User: The target is the CS domain-containing protein from Elysia.

Target sequence: MPDDDHTDYKVLKRVLGEVCSRDHHKGVVTVEIPCDKLIPTDNRNLPKGGTCNVRFGPESACRSFKVKLELIDEKKKTRTLWNFELRRLPGPIDKQKSSWTIVKGMIVFKLHKLEENDDWTPLVQARGIDQLLSDESS

Starting minibinder sequence: SKDKLLKSVPIKNKDGKTILFINIYLDSDGEPYVDSQAVISESYEKIIKYAKNYIDKDFAKELKKIMKKEGQQSSLIELIIKEVEKQ

Folding the sequences together gives this model.
Amino acid sequence: MPDDDHTDYKVLKRVLGEVCSRDHHKGVVTVEIPCDKLIPTDNRNLPKGGTCNVRFGPESACRSFKVKLELIDEKKKTRTLWNFELRRLPGPIDKQKSSWTIVKGMIVFKLHKLEENDDWTPLVQARGIDQLLSDESS
Amino acid sequence: SKDKLLKSVPIKNKDGKTILFINIYLDSDGEPYVDSQAVISESYEKIIKYAKNYIDKDFAKELKKIMKKEGQQSSLIELIIKEVEKQ
């Protein structure tokens, strides 16, 4: 592979951060990851002008996921790589029941807790949805 | 940035320009994983259609195996795999 098959496109690397989460009490937690350049397509997992790749953690009692979002701006001749990592959720999730959707301006994860009655609210209030994202203690 | 590129397949449009790479990398722990690199903006329907000319059944099977093992999800790559498997 030529490493630079498209030399005119400037590659910008970004980290997606600052998320909102909501525990719905029915074993579902939503996590919203804002990205103002996202435009949905008629496929709920595909953004316009790019790709979105999700990796859930490999354990059956999954507590992590990564997102790599790549968007091309043809007018600016740029390729923006956005990364997000949730390293440790307050509790494990059911990967098979969990999903994500691209909507205008954000990626929305619908996480199904393995333990339906597990209340993540105290841990989220103390450390945020990613238990390893806190400053010096991470 | 230190991961080793094991395999790279360019998908090209009708004009011969690469629109997407599908890559297999080896991570720092020695585990293979799949990644894609968009080069030119294109509708996913056209990307899938072009991919049939560059992705064979053996490579599709390899991608599917790696993605399943690594817990990877990508609607675009999964759609390409499905389309190739129909051939």

Model: All structures and binding effects here are computed predictions, not experimental measurements.

User: How does V39Q affect the binding strength of this binder?

Model: Predicted binding strength increases. In a binder loop, Val39 rests against target His6, whereas Gln39 lightly brushes target Thr7, Tyr9, Ile72 and Arg79. Binder Ser74 also gains packing against target Asn53, while binder Gln37 loses its packing against target Arg79. A longer, polar side chain may suit this partly polar patch. This variant becomes the reference, the design on which further mutations are made.

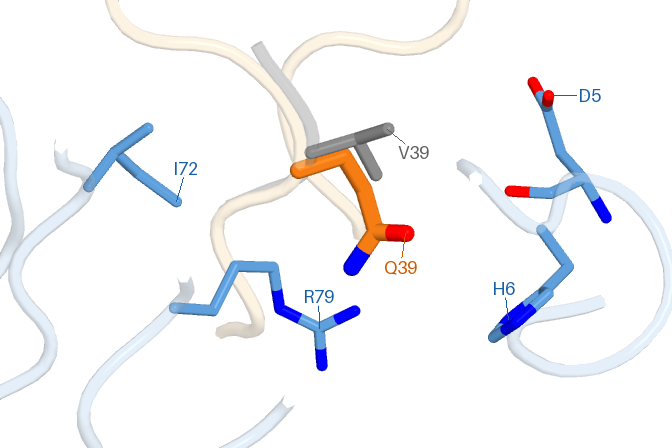
V39Q is shown with the old side chain in gray, the new one in orange, and target Asp5, His6, Ile72 and Arg79 in blue. Throughout, dashed lines are the polar contacts of just the one model drawn; some don't hold up in repeat predictions, and the text doesn't count them.

User: What is the expected effect of Q37N+Q72N?

Model: It is expected to enhance binding greatly. Both side chains keep their amide but shorten by one carbon. Binder strand residue 37 trades a faint contact with target Pro2 for one with Thr51, and loop residue 72 eases off target Arg55. Binder Asp27 now lies against that arginine, while binder Asp35 and the Ser36 backbone engage target Asn53, though some other contacts go. The shorter amides may let the strands settle better, but neither can be credited alone. This is the new reference.

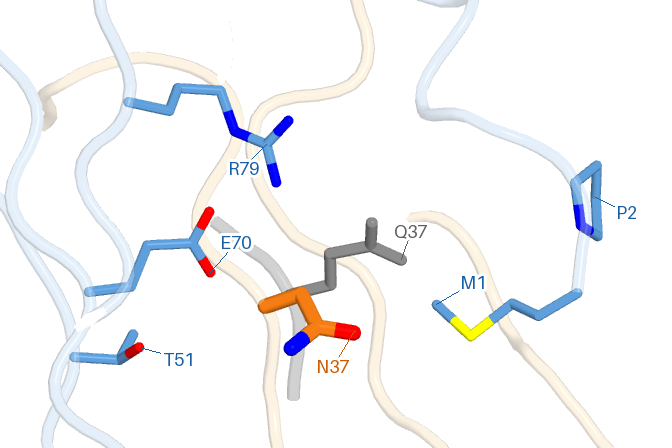
Q37N is shown with target Pro2, Thr51, Glu70 and Arg79.

User: What happens to binding when the binder carries Y25Q?

Model: Predicted binding stays about level. Binder strand residue Tyr25 has no steady target contact, and glutamine only grazes target Lys68. Binder Phe21 loses contact with target His6 at no apparent cost. The reference is unchanged.

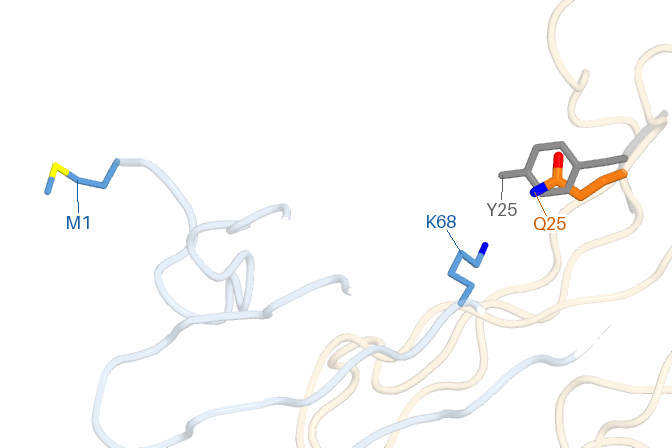
Y25Q is shown with target Met1 and Lys68.

User: Identify the impact of N37V+L76K on binding strength.

Model: Predicted binding strength decreases sharply. In the reference, binder Asn37 lightly contacts target Thr51 and Glu70, and Leu76, in the binder's third helix, skims target Leu46 and Thr51. The variant cannot be placed reliably, so its contacts are unknown. Losing the amide or putting a charge near a hydrophobic side chain could each be responsible. Neither mutation is kept.

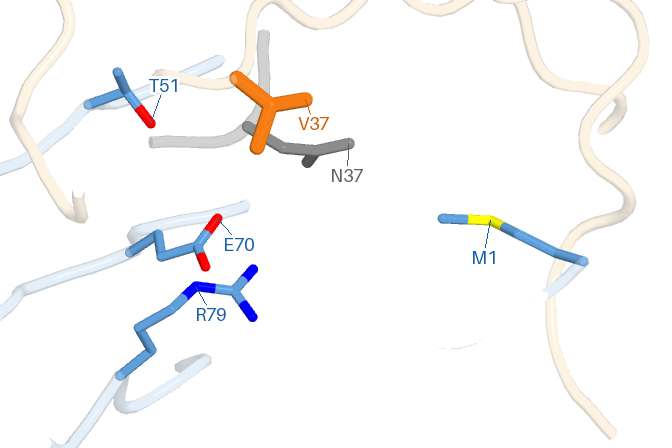
N37V is overlaid on the reference pose near target Thr51, Glu70 and Arg79.

User: What should I expect from A38L?

Model: It is expected to diminish binding. In the binder's third strand, Ala38 sits against target Gly50 and Ile72, with backbone hydrogen bonds to target Glu70 and Arg79. Leucine keeps these and reaches target Thr51, but binder Tyr44 loses its hydrogen bond to target Asp42. That loss may outweigh the added packing in this setting. The reference stands.

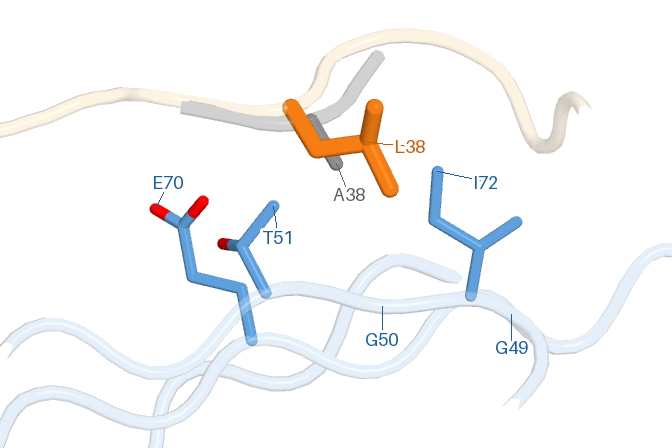
A38L is shown with target Gly50, Thr51, Glu70 and Ile72.

User: How does binding respond to D35I+S41K+G71D?

Model: Modelled binding deteriorates severely, and no dependable binding arrangement emerges. In the reference, binder Asp35 forms a salt bridge with target Lys68, binder Ser41 lies against target Ile72 and Glu74, and binder Gly71 pairs backbones with target Phe56. Isoleucine cannot form that bridge, and aspartate may restrict a loop shape that glycine allows, but the effects cannot be separated. The variant is dropped.

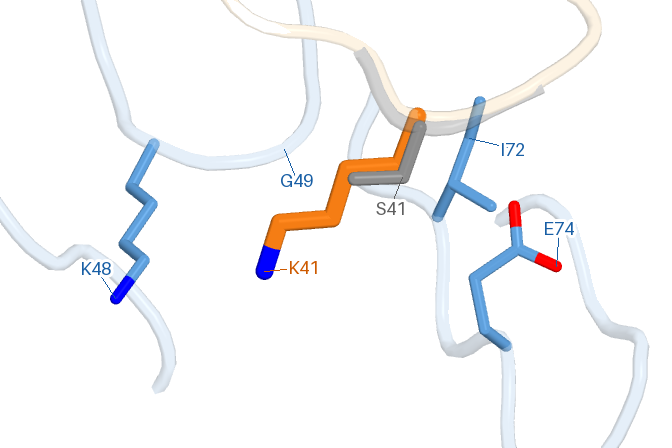
S41K is overlaid on the reference pose near target Lys48, Gly49, Ile72 and Glu74.

User: What does A38L+E70Q+S74N do to binding strength?

Model: Computed binding strength increases. Binder Leu38 spreads across target Gly50, Thr51, Glu70 and Ile72. Binder loop residue 74, previously in faint contact with target Asn53, now packs against it and forms a hydrogen bond, as two amides readily can. In the binder's second helix, Gln70 gives up the glutamate's salt bridge to target Arg55, and binder Ser36 shifts its hydrogen bonds from target Asn53 to Thr51 and Lys68. Since A38L alone is unfavorable, the gain seems to need one or both companions. All three enter the reference.

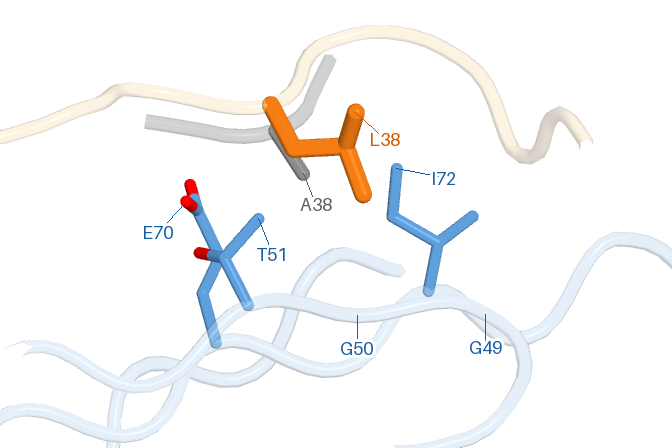
A38L is shown among target Gly49, Gly50, Thr51, Glu70 and Ile72.

User: In short, what is the expected effect of I40K?

Model: It is expected to have essentially no effect. Binder loop residue Ile40 only skims target Ile72 and Glu74. Lysine does likewise and brushes target Tyr9, without forming a salt bridge. The reference keeps isoleucine.

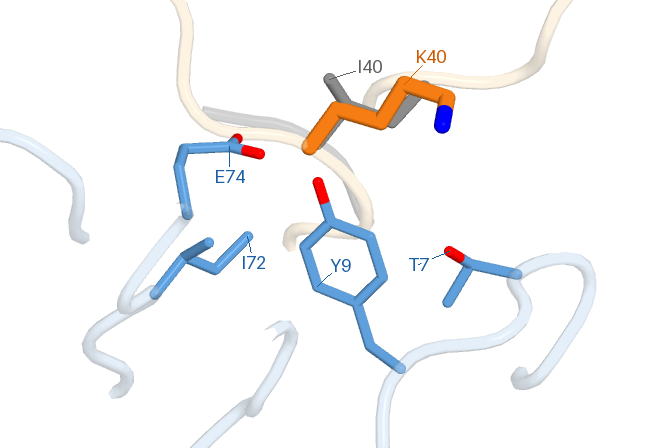
I40K is shown with target Thr7, Tyr9, Ile72 and Glu74.

User: What happens when the binder carries K2D+D27N+V34P?

Model: Predicted binding deteriorates greatly. Binder position 2 has no steady target contact either way, but Asn27 loses the aspartate's salt bridge to target Arg55. Binder Pro34 grazes target Asn53 as valine does, yet lacks a backbone NH and may distort the third strand. Hydrogen bonds from binder Gly71 to target Phe56 and binder Asn74 to target Asn53 also vanish. Both lost charge and strand strain are plausible causes. The reference stays.

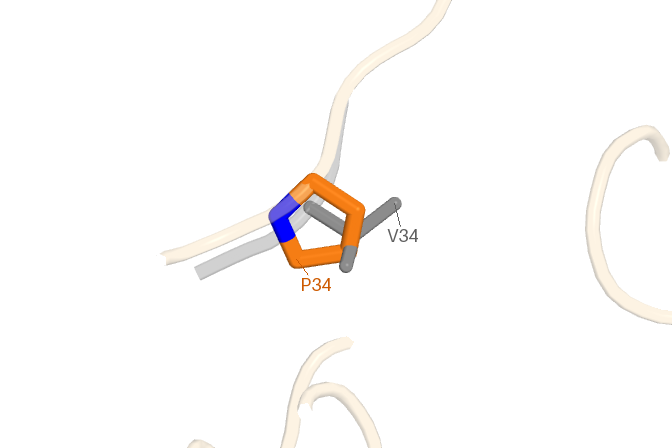
V34P is shown with no target residue close enough to be drawn.

User: Identify the impact of Y33M+L79W.

Model: Predicted binding strength falls steeply. Binder Met33 lies against target Arg55, as the tyrosine does. In the binder's third helix, Trp79 presses on target Leu46, which leucine only brushes. Binder Tyr44 loses its packing with target Asn43 and bonds to the target backbone at Pro47 and Gly50, while binder Asp35 and Ser36 lose contacts with target Asn53 and Thr51. The bulky indole may disturb the fit, though the lost tyrosine ring could also matter. Neither is retained.

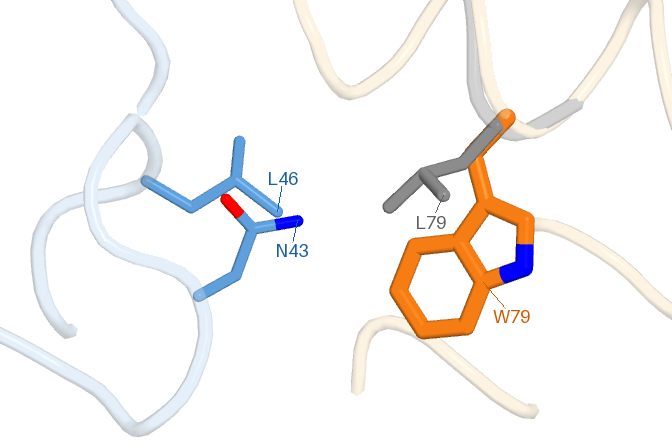
L79W is shown with target Asn43 and Leu46.

User: What effect is expected from L38Y+S41L?

Model: Little or no effect on binding is expected. Binder Tyr38 covers much the same patch as leucine, reaching target Gly49 and adding a backbone hydrogen bond to target Arg79. Binder Leu41 also meets that glycine but loses the serine's backbone hydrogen bond to target Glu74. Gains and losses here and elsewhere may cancel, and the reference remains.

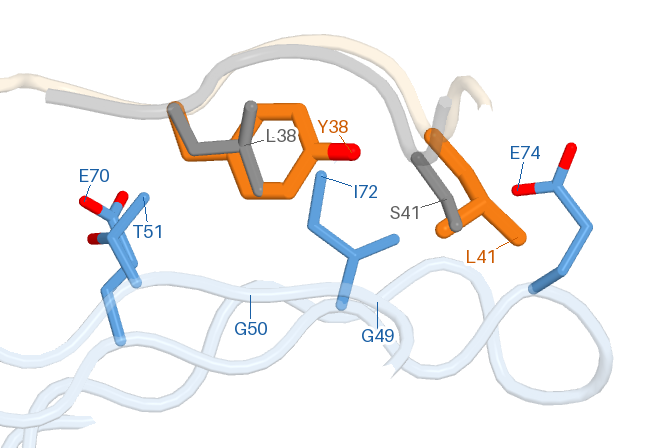
L38Y+S41L is shown with target Gly49, Gly50, Thr51, Glu70, Ile72 and Glu74.

User: What becomes of binding with F21W+N74R?

Model: Modelled binding deteriorates greatly, and the binder shifts position. Binder strand residue 21, previously without a steady partner, meets target Pro2. Binder Arg74 abandons target Asn53 for Asn45 and Trp100, and the salt bridge from binder Asp27 to target Arg55 disappears. Either larger side chain might draw the binder out of register. The variant is set aside.

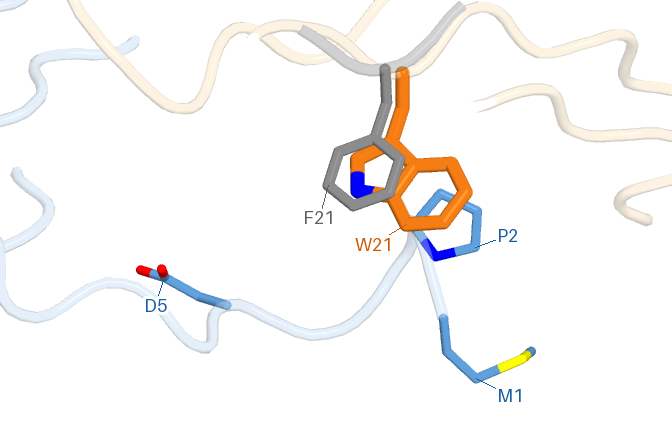
F21W is shown with target Met1, Pro2 and Asp5.

User: How does F21L affect binding strength?

Model: Predicted binding strength is essentially unaffected. Unlike phenylalanine, binder Leu21 settles against target Asp4 and His6, and binder Thr18 and Gln39 also pick up that histidine. These contacts may count for little because the target's N-terminal loop could be flexible. The reference keeps phenylalanine.

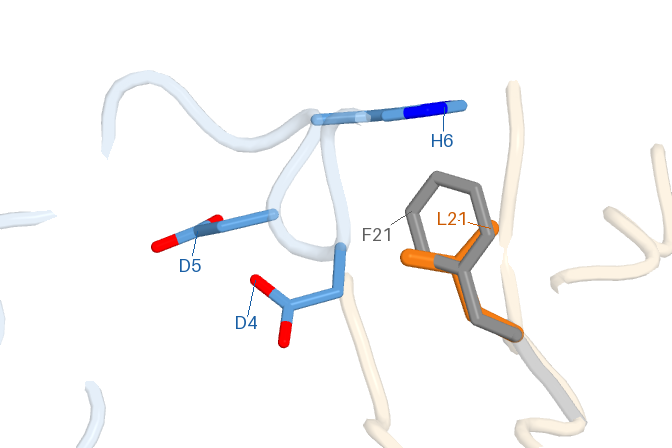
F21L is shown with target Asp4, Asp5 and His6.

User: What is the expected effect of K2A+Y33W?

Model: It is expected to leave binding about the same. Binder position 2 still has no steady contact, and Trp33 lies against target Arg55 like tyrosine, suggesting that either ring suits the flat guanidinium group. Binder Asn74 lets go of target Asn53, but binder Asp35 and Asn72 gain hydrogen bonds to it, perhaps compensating. Neither mutation is carried forward.

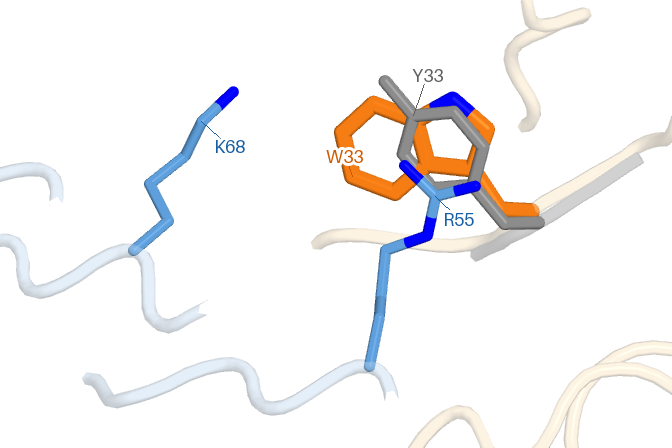
Y33W is shown with target Arg55 and Lys68.

User: What happens to binding with L38V+N74Y?

Model: Binding is predicted to deteriorate. The shorter binder Val38 retains target Glu70 and Ile72 but loses leucine's packing against Gly50 and Thr51. Binder Tyr74 lies along target Thr51, Cys52 and Asn53, hydrogen bonding to Thr51 instead of Asn53. Binder Asp27 also loses its salt bridge to target Arg55. Any of these changes could contribute, and the reference holds.

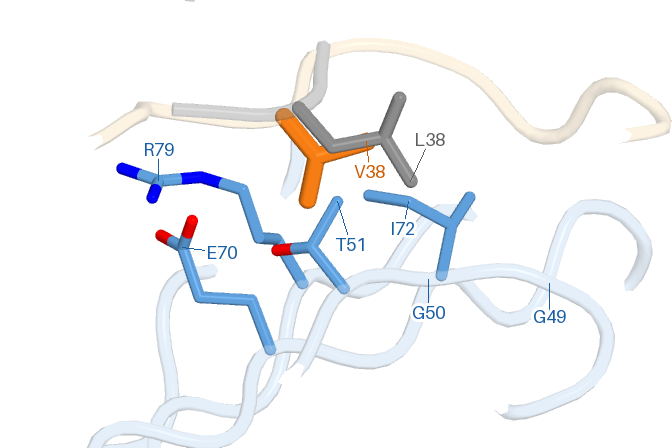
L38V is shown with target Gly50, Thr51, Glu70 and Ile72.

User: Identify the impact of D35S on binding strength.

Model: Computed binding strength decreases. In the binder's third strand, Asp35 fits against target Asn53 and Lys68 and forms a salt bridge with the lysine. Serine hydrogen bonds to both, but is smaller and uncharged, and binder Asn74 loses its packing against target Asn53. Neutral hydrogen bonds apparently cannot replace the charge pair and snug fit. Aspartate stays.

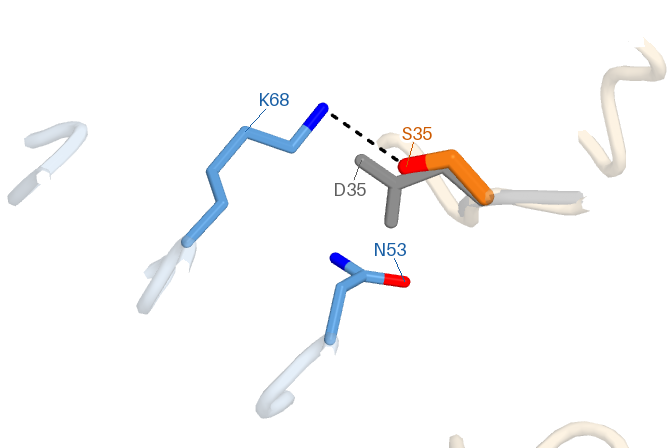
D35S is shown with target Asn53 and Lys68.

User: What should I expect from L38R+Q70K+N72Q?

Model: It is expected to diminish binding severely. In the reference, binder Leu38 covers the patch around target Ile72, while binder Gln70 and Asn72 lightly contact the target strand from Asn53 to Phe56. The variant has no trustworthy placement, so contacts cannot explain the result. Possibly arginine suits leucine's site poorly, or the new lysine repels target Arg55. The reference is retained.

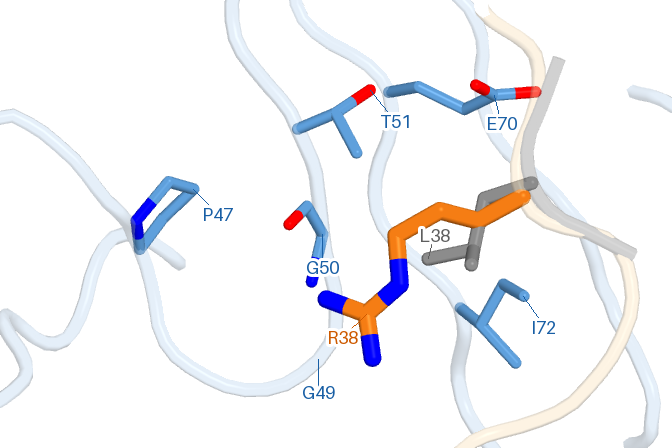
L38R is overlaid on the reference pose near target Gly50, Thr51, Glu70 and Ile72.

User: Which design is best overall?

Model: It is the reference carrying Q37N+A38L+V39Q+E70Q+Q72N+S74N. It is predicted to bind far better than the start, with a confidently modelled interface.

Final sequence: SKDKLLKSVPIKNKDGKTILFINIYLDSDGEPYVDSNLQISESYEKIIKYAKNYIDKDFAKELKKIMKKQGNQNSLIELIIKEVEKQ

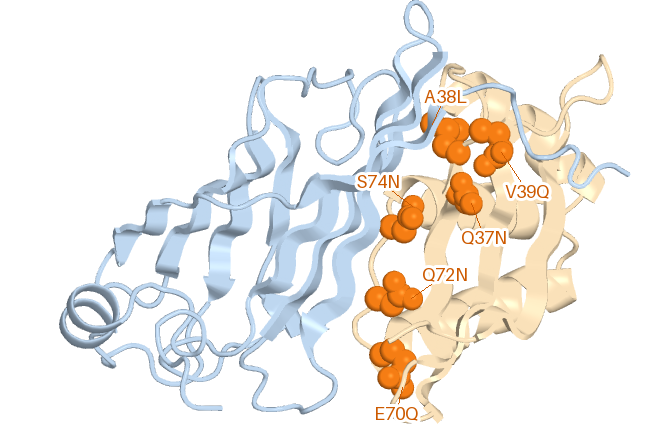
The final complex is shown with the target in pale blue, the binder in pale orange, and side chains that differ from the start as orange spheres.

User: What does this target want from a binder?

Model: The predictions favor an interface centered on the binder's third strand: an aromatic residue at 33 against target Arg55, aspartate at 35 for target Lys68, and serine at 36 bonding to target Thr51. At 38, leucine covers target Gly50, Thr51 and Ile72, but is favored only alongside E70Q+S74N; tyrosine is tolerated there together with S41L.

Around this core, they favor binder Asp27 pairing with target Arg55, binder Asn74 meeting target Asn53, short amides at binder positions 37 and 72, and glutamine at 39. The best design also retains backbone pairing from binder Gly71 and Gln73 to target Phe56 and Val54, binder Ser41 beside target Glu74, and binder Tyr44 and Ser75 against target Leu46.

The substitutions Y25Q, I40K and F21L offer little. The predictions disfavor removing the binder's charge at 35. With less certainty, because these mutations come in combinations, they also argue against proline in the third strand, neutralizing Asp27, replacing Gly71, bulky residues at 74 or 79, and positive charges at 38, 41, 70 or 76.